The target is tRNA (guanine-N(7)-)-methyltransferase from Gammaproteobacteria.

Target sequence: MSPAVTAQDGARRAVRSFVRREGRLTRAQARALEGLWPRYGLRPEALQDLEQAFGRPGPVTLEIGFGSGDALVALARRHPERRYLGIEVYRPGIGRVLQRLAAEGIENVRLLEGDATELLPWLPAGVLDEILIFFPDPWPKKRHHKRRLIQPAFVVELVRVLRPGGRLHLATDWEDYALHMLEVLERAEGLENLAGPGCFATRPASRPETRFERRGRARGHRVWDLRYGRVEARRPQPQPPM

Starting binder sequence: MKLSLDEVNRKQGEEYASRIRELVEEGKIEQAKIYLEVYANLAKAFSELESGKKMAEVYKELEEEIKRR

Predicted starting complex, target first:
Amino acid sequence: MSPAVTAQDGARRAVRSFVRREGRLTRAQARALEGLWPRYGLRPEALQDLEQAFGRPGPVTLEIGFGSGDALVALARRHPERRYLGIEVYRPGIGRVLQRLAAEGIENVRLLEGDATELLPWLPAGVLDEILIFFPDPWPKKRHHKRRLIQPAFVVELVRVLRPGGRLHLATDWEDYALHMLEVLERAEGLENLAGPGCFATRPASRPETRFERRGRARGHRVWDLRYGRVEARRPQPQPPM
Amino acid sequence: MKLSLDEVNRKQGEEYASRIRELVEEGKIEQAKIYLEVYANLAKAFSELESGKKMAEVYKELEEEIKRR
């Protein structure tokens, strides 16, 4: 009988190959993460005072999961008077964005590396003017739906960090996830659907088109946009005395 | 005067705990579970702070209150 050690060696090699691909950086990306991070990167503690973190006041837009940075960079360049905060877990994507920011002379962007569900608690209530979540991983298999970013508890935190009157904008090209997002957001306390209750929004001109989105459109894929405004949650009033 | 991060988290934790207990009293158990998850996330995010350690203890009380319904 062959020992079980041989099977474990095979499984270990498969796991290392997968991890290596996820964690591999080009040499240029590694240099950007080492050399450019002090200019653009933040530690979570800096989220307690965004004016100090950016060195100036102004409206703050957060993009969660900025990927290659197509939207983040385009928006920051288009609106130099605004401040853009990006959260991403994928180090090669962060490296690419750092290179683009430096090459294009963009100064109104700050980045965090990490899981948004763990980082949002560091933000005070009401400090963000806008949150963008474009094309989050849809986890199409039902057994993976718990991995989806858009869940009721996460939305509670999105509402907390948005100022009253702030905006939340999501986009996805996965119909099942779009319907899930709609269900979660329609039930959320403190949000008003800007397209009307239960409706998806038309694509606003302000959302930059990404390479990913262009490829999907060429194949006939639809994109669903969801846009919500932060309102004050209504609380039951005490009934008058009898 | 600026509140420390620990004081800010303590106040937020107290507000969420109060909301959870209110929802349990109203019989809104599924909504209470949502806020309990938020509470747990705050406790985890600030596990190095005294407020986060306190929240980890209180979490067990809140979870038990929900389960009794």
């Amino acid at each position: 009988m062959s020992p079980a050690v041989t099977a474990q060696d095979g499984a270990r090699r498969a796991v290392r190959s997968f991890v290596r691909r996820e964690g591999r950086l080009t040499r240029a990306q590694a240099r950007a993460l080492e050399g450019l991070w002090p200019r653009y990167g933040l530690r979570p503690e800096a989220l307690q005072d965004l004016e100090q973190a950016f060195g100036r006041p102004g409206p703050v837009t957060l993009e969660i999961g900025f990927g290659s940075g197509d939207a983040l960079v385009a928006l920051a360049r288009r609106h130099p008077e605004r401040r853009y905060l990006g959260i991403e877990v994928y180090r090669p994507g962060i490296g690419r964005v750092l290179q683009r920011l430096a090459a294009e002379g963009i100064e109104n962007v700050r980045l965090l590396e990490g899981d948004a569900t763990e980082l949002l608690p560091w933000l005070p209530a009401g400090v963000l003017d806008e949150i963008l979540i474009f094309f989050p991983d849809p986890w199409p298999k039902k057994r993976h739906h718990k991995r989806r970013l858009i869940q009721p508890a996460f939305v509670v935190e999105l509402v907390r960090v948005l100022r009253p009157g702030g905006r939340l904008h999501l986009a996805t090209d996965w119909e099942d996830y779009a319907l899930h997002m709609l269900e979660v957001l329609e039930r959320a306390e403190g949000l008003e659907n800007l397209a009307g209750p239960g409706c998806f929004a038309t694509r606003p001109a302000s959302r930059p088109e990404t390479r990913f989105e262009r490829r999907g459109r060429a194949r006939g894929h639809r994109v669903w946009d969801l846009r919500y405004g932060r309102v004050e949650a209504r609380r039951p009033q005490p009934q008058p005395p009898m | 005067m600026k509140l420390s991060l620990d004081e800010v988290n303590r106040k937020q934790g107290e507000e969420y705990a109060s909301r959870i207990r209110e929802l349990v009293e109203e019989g809104k158990i599924e909504q209470a579970k949502i806020y309990l998850e938020v509470y747990a996330n705050l406790a985890k995010a600030f596990s190095e702070l005294e407020s986060g350690k306190k929240m980890a203890e209180v979490y067990k009380e809140l979870e038990e209150e929900i389960k009794r319904r």

Every structure and every effect on binding described here is predicted by computation rather than measured.

The first round makes the changes Arg19→Lys/Val38→Arg/Ala45→Val in the binder. Arg19 forms a salt bridge with the target's Glu189, Val38 rests against its Ala153, Val156 and Glu157, and Ala45 touches its Pro121. The calculation strongly disfavors the variant and finds no reliable binding arrangement. A long, charged arginine may fit poorly in valine's largely nonpolar site, although the three changes cannot be separated.

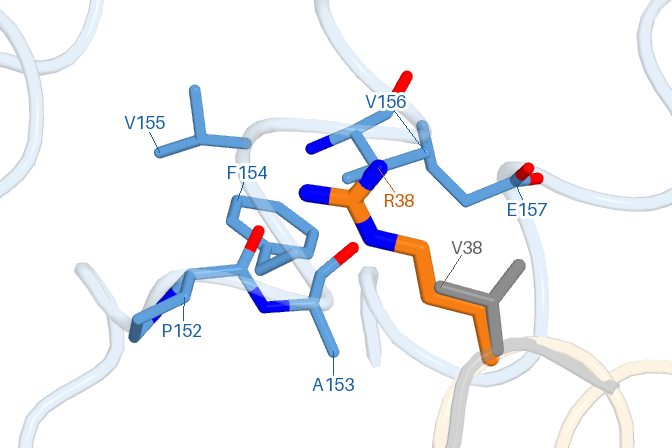
Val38→Arg, overlaid on the parent's pose near target Ala153, Val156 and Glu157, with the old side chain gray, the new one orange and target residues blue. Here and below, any dashes link polar atoms that lie close in one sampled model; some don't hold up in repeat predictions, and the text doesn't count them.

Leu5→Phe/Ile34→Arg replaces a leucine lying against the target's Gln48 and Trp122 and an isoleucine covering its Pro152 and Ala153. This pair is heavily disfavored. No convincing complex emerges, perhaps because the ring is too bulky or because the nonpolar patch offers arginine no charge partner.

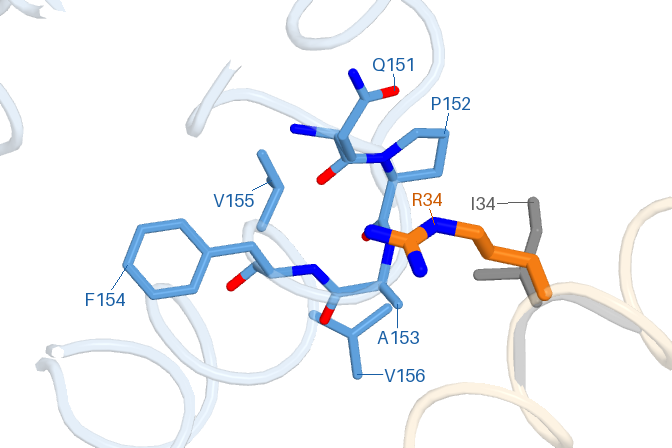
Ile34→Arg, overlaid on the parent's pose near target Pro152 and Ala153.

In Arg19→Lys/Glu37→Met, the binder residues concerned are the partner of target Glu189 and a glutamate touching target Ala153. The result is strongly disfavored by the calculation. The binder shifts, yet lysine keeps the salt bridge and methionine still meets Ala153, so these contacts do not explain the loss.

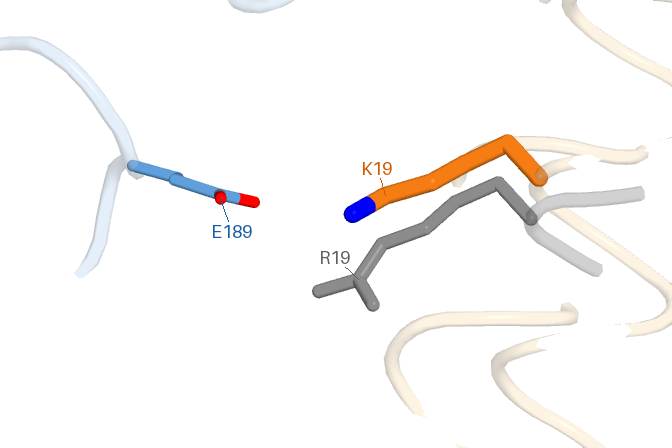
Arg19→Lys beside target Glu189.

Tyr16→Phe/Tyr35→Trp alters two binder tyrosines that lie on the target's Val156. Tyr16 also touches target Arg160 and hydrogen-bonds to Glu157, while Tyr35 hydrogen-bonds to target Glu189. The calculation disfavors this by a wide margin, and the binder's placement becomes uncertain. Both hydroxyl groups are gone, which suggests that aromatic rings alone may not suffice here.

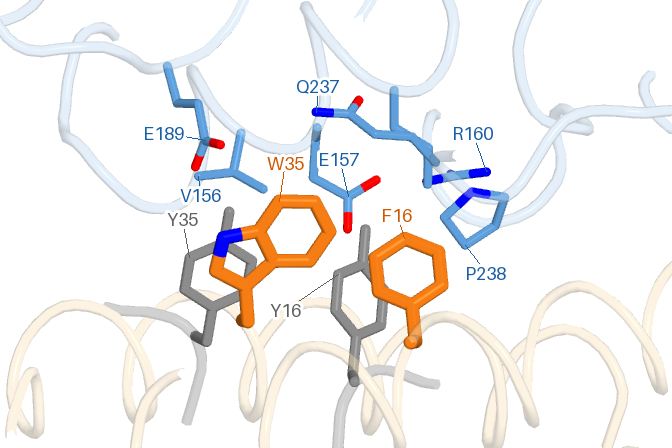
Tyr16→Phe/Tyr35→Trp, with target Val156, Glu157, Arg160 and Glu189.

The next round, Gln12→Val/Glu57→Lys, changes a glutamine hydrogen-bonded to target Arg160 and a glutamate with no lasting target contact. It is disfavored. In a shifted pose, Val12 meets target Pro240, and the binder's Glu15 and Tyr16 meet target Pro238. These contacts with the target's tail apparently fail to make up for the lost hydrogen bond.

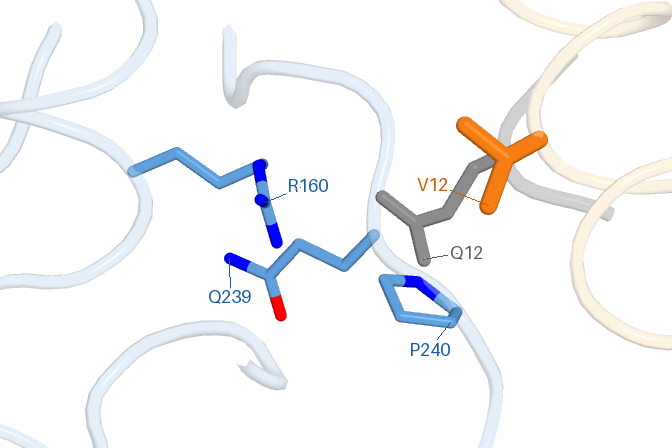
Gln12→Val near target Arg160 and Pro240.

Gln12→Arg/Lys33→Glu/Phe46→Tyr revisits that glutamine, along with a lysine that makes no steady contact and a phenylalanine seated on the target's Pro121 and Trp122. The calculation disfavors the combination. Arg12 hydrogen-bonds to the target backbone at Pro121 and Leu123, and Tyr46 does so at Pro121. However, Arg12 presses against the like-charged target Arg160, and binder Tyr16 leaves target Val156; these costs may outweigh the new bonds.

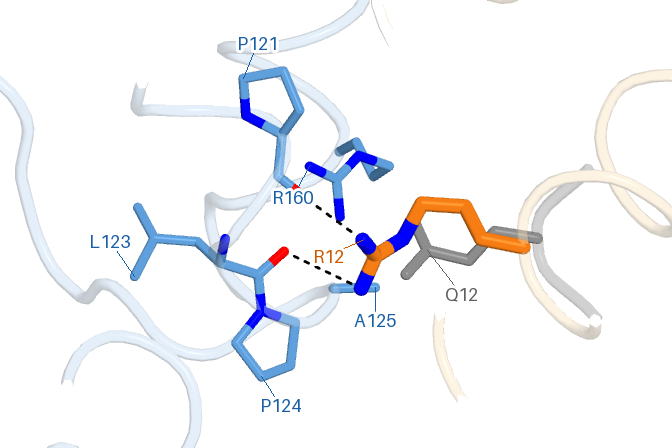
Gln12→Arg among target Pro121, Leu123 and Arg160.

With Arg19→Gln/Ala45→Gly, the changes fall on the residues contacting target Glu189 and Pro121. This variant is disfavored too. The binder moves, Gln19 turns to the target's Arg235, Pro236 and Pro238, and Gly45 has no steady partner. Losing the salt bridge and the methyl contact probably matters, and glycine may also destabilize the binder's second helix.

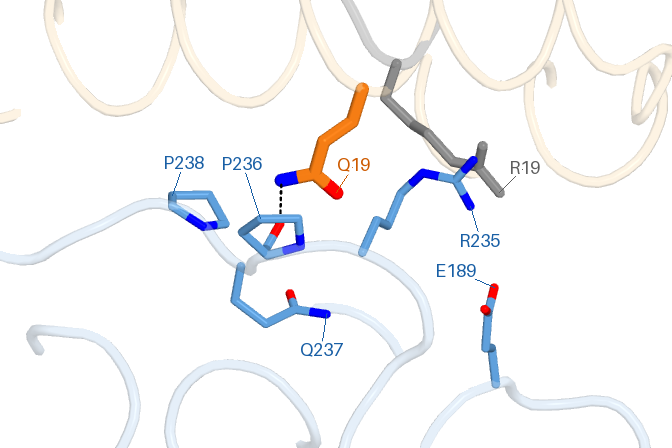
Arg19→Gln with target Glu189, Arg235, Pro236 and Pro238.

Glu48→Lys/Arg69→Ala involves two binder loop residues, neither in steady contact with the target. The calculation favors it, and it becomes the parent sequence. The pose adjusts, but neither new residue engages the target, leaving the gain without a clear structural explanation.

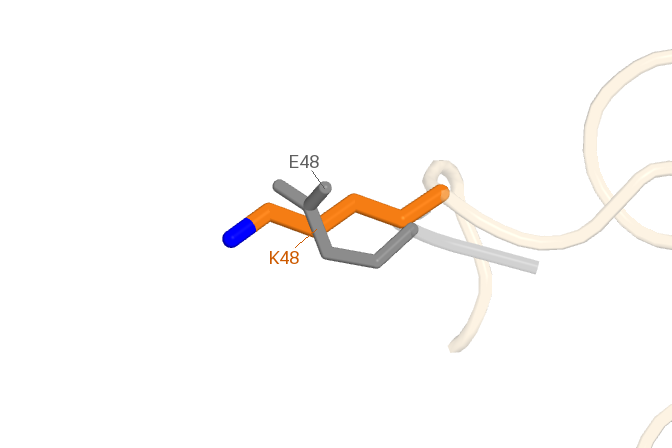
Glu48→Lys, with no target residue near enough to draw.

Lys44→Arg/Met55→Leu likewise starts from residues lacking stable target contacts, in the binder's second and third helices. The pair is favored and is carried forward. As the binder shifts, Arg44 forms a salt bridge with target Glu118, though it also lies against the positively charged target Arg16. Arginine's reach and broad charged group plausibly help, but Leu55, still away from the target, could contribute through the binder's fold.

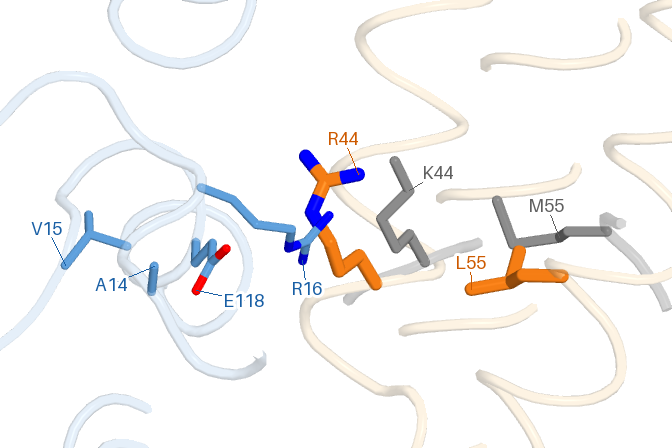
Lys44→Arg/Met55→Leu, with target Arg16 and Glu118.

Arg19→Lys/Glu26→Lys again replaces the partner of target Glu189, now together with a glutamate that has no steady contact. The calculation is essentially indifferent, and the parent sequence stays. Lys19 only grazes Glu189, and binder Tyr35 loses its hydrogen bond to that residue. Lysine thus seems tolerable in this background, hinting that its earlier companion changes were responsible for those losses.

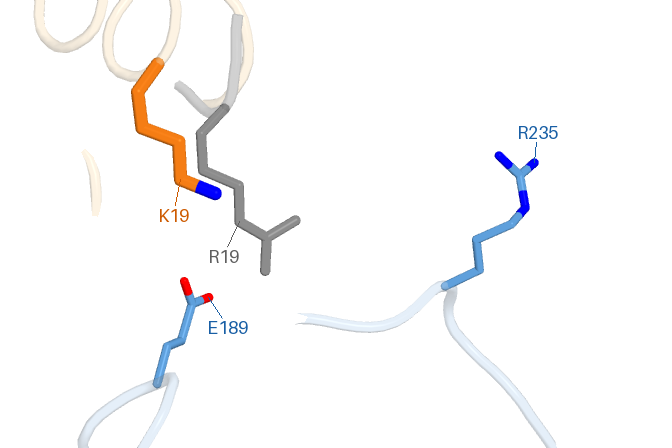
Arg19→Lys near target Glu189 and Arg235.

Tyr16→Thr/Leu42→Val shortens the tyrosine contacting target Val156 and Glu157 and the leucine resting on target Pro121. The variant is sharply disfavored. Val42 still reaches Pro121 in the altered pose, but Thr16 makes no steady contact, and binder Tyr35 loses its bond to target Glu189. Threonine is probably too short to do the work of tyrosine's ring and hydroxyl.

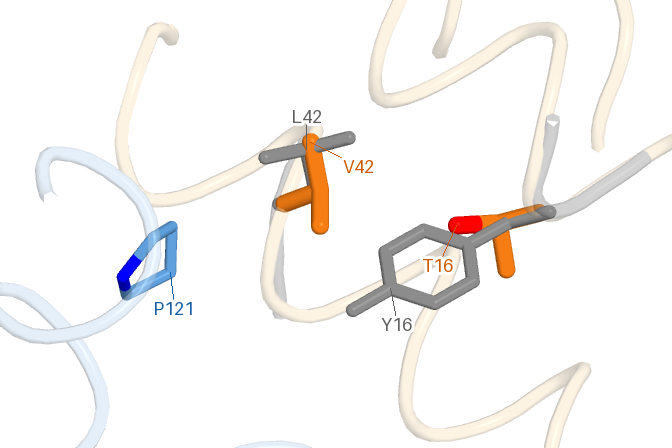
Tyr16→Thr/Leu42→Val with target Pro121, the old binder overlaid on the new pose.

Leu5→His/Gln12→Glu/Glu37→Asn changes the residues that lie, respectively, on the target's Gln48 and Trp122, its Arg160 and its Ala153. The calculation strongly disfavors the set and cannot place the binder reliably. Polar histidine may be a poor partner for Trp122 compared with leucine, but any of the three could be responsible.

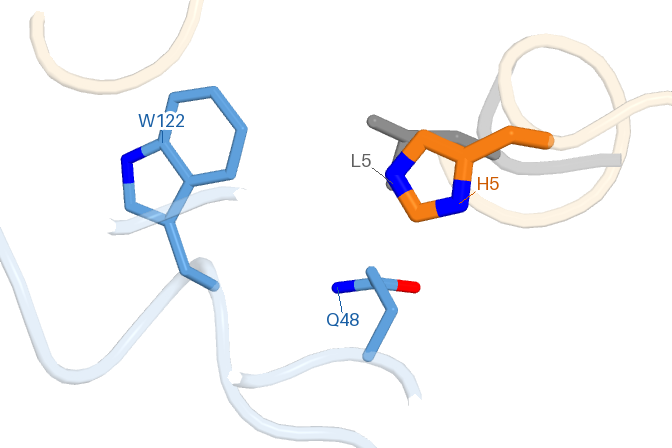
Leu5→His, overlaid on the parent's pose beside target Gln48 and Trp122.

Leu5→Ile/Ala45→Ile/Val58→Ser changes the same leucine, the alanine on target Pro121 and a valine without steady target contact. This round is favored by the calculation and supplies the new parent sequence. The pose shifts, with Ile5 keeping leucine's partners, Ile45 spanning target Glu118 and Pro121, and Ser58 making no steady contact. Broader packing at position 45 is a plausible reason, though no variant tests it alone.

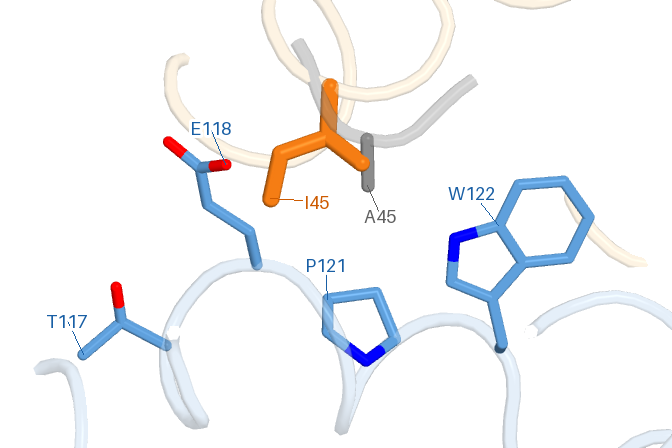
Ala45→Ile beside target Glu118 and Pro121.

Asn41→His/Phe46→Trp enlarges an asparagine that just brushes target Ala153 and the phenylalanine on target Pro121 and Trp122. The outcome is disfavored. His41 hydrogen-bonds to the backbone of target Thr117, Trp46 keeps both partners, and binder Glu22 gains a salt bridge with target Arg235. The contacts give no evident reason for the decline, although the larger side chains may force the accompanying shift in pose.

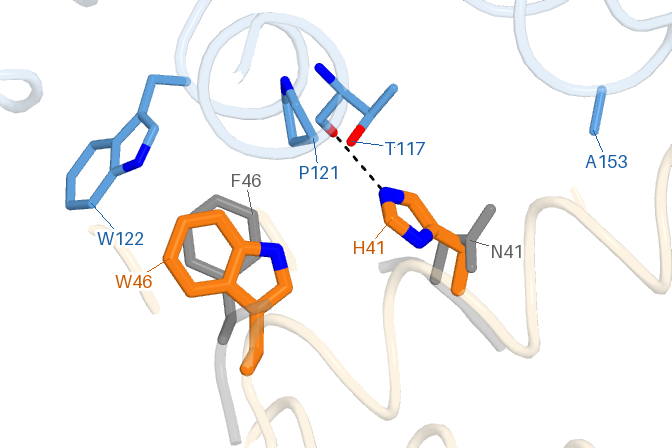
Asn41→His/Phe46→Trp with target Thr117, Pro121, Trp122 and Ala153.

Gln12→Tyr/Tyr16→Val/Arg19→His alters three first-helix residues, which contact the target at Arg160, at Val156 and Glu157, and at Glu189, respectively. The calculation disfavors it. Tyr12 hydrogen-bonds to target Glu157 and Arg160, and all three new residues meet target Pro238 as the binder moves. These gains seemingly cannot replace the Val156 contact and the Glu189 salt bridge.

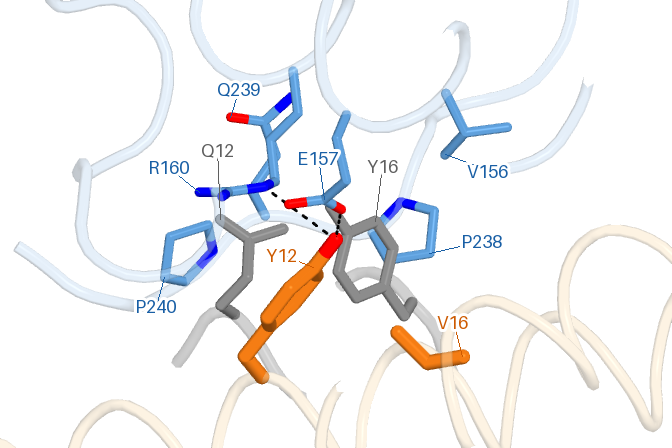
Gln12→Tyr/Tyr16→Val with target Val156, Glu157, Arg160 and Pro238.

The best design overall carries Leu5→Ile/Lys44→Arg/Ala45→Ile/Glu48→Lys/Met55→Leu/Val58→Ser/Arg69→Ala. It is strongly favored over the starting binder, and its interface is predicted with confidence.

Final binder sequence: MKLSIDEVNRKQGEEYASRIRELVEEGKIEQAKIYLEVYANLARIFSKLESGKKLAESYKELEEEIKRA

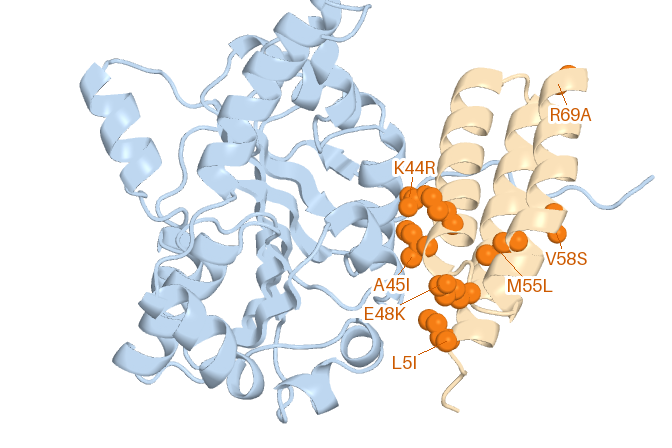
The final complex, with the target pale blue, the binder pale orange and side chains that differ from the start as orange spheres.

Against this target, the predictions favor nonpolar packing on two patches. The binder's Ile5, Ile45 and Phe46 cover the region around target Pro121 and Trp122, while its Ile34 and Val38 cover target Pro152, Ala153 and Val156. Tyrosines at binder positions 16 and 35 each lay a ring on Val156 and offer a hydroxyl to target Glu157 or Glu189. Positive side chains at binder positions 19 and 44, arginine in the best design, pair with target Glu189 and Glu118. Binder Gln12 and Glu37 are best retained, as every variant replacing either is disfavored.

Because the changes come in groups, the cautions are inferences. The predictions argue against arginine on the nonpolar patches or beside target Arg160, against rings at binder position 5 or an enlarged ring at 46, and against giving up the two tyrosines. Nor do they reward trading established contacts for new ones on the target's proline-rich tail.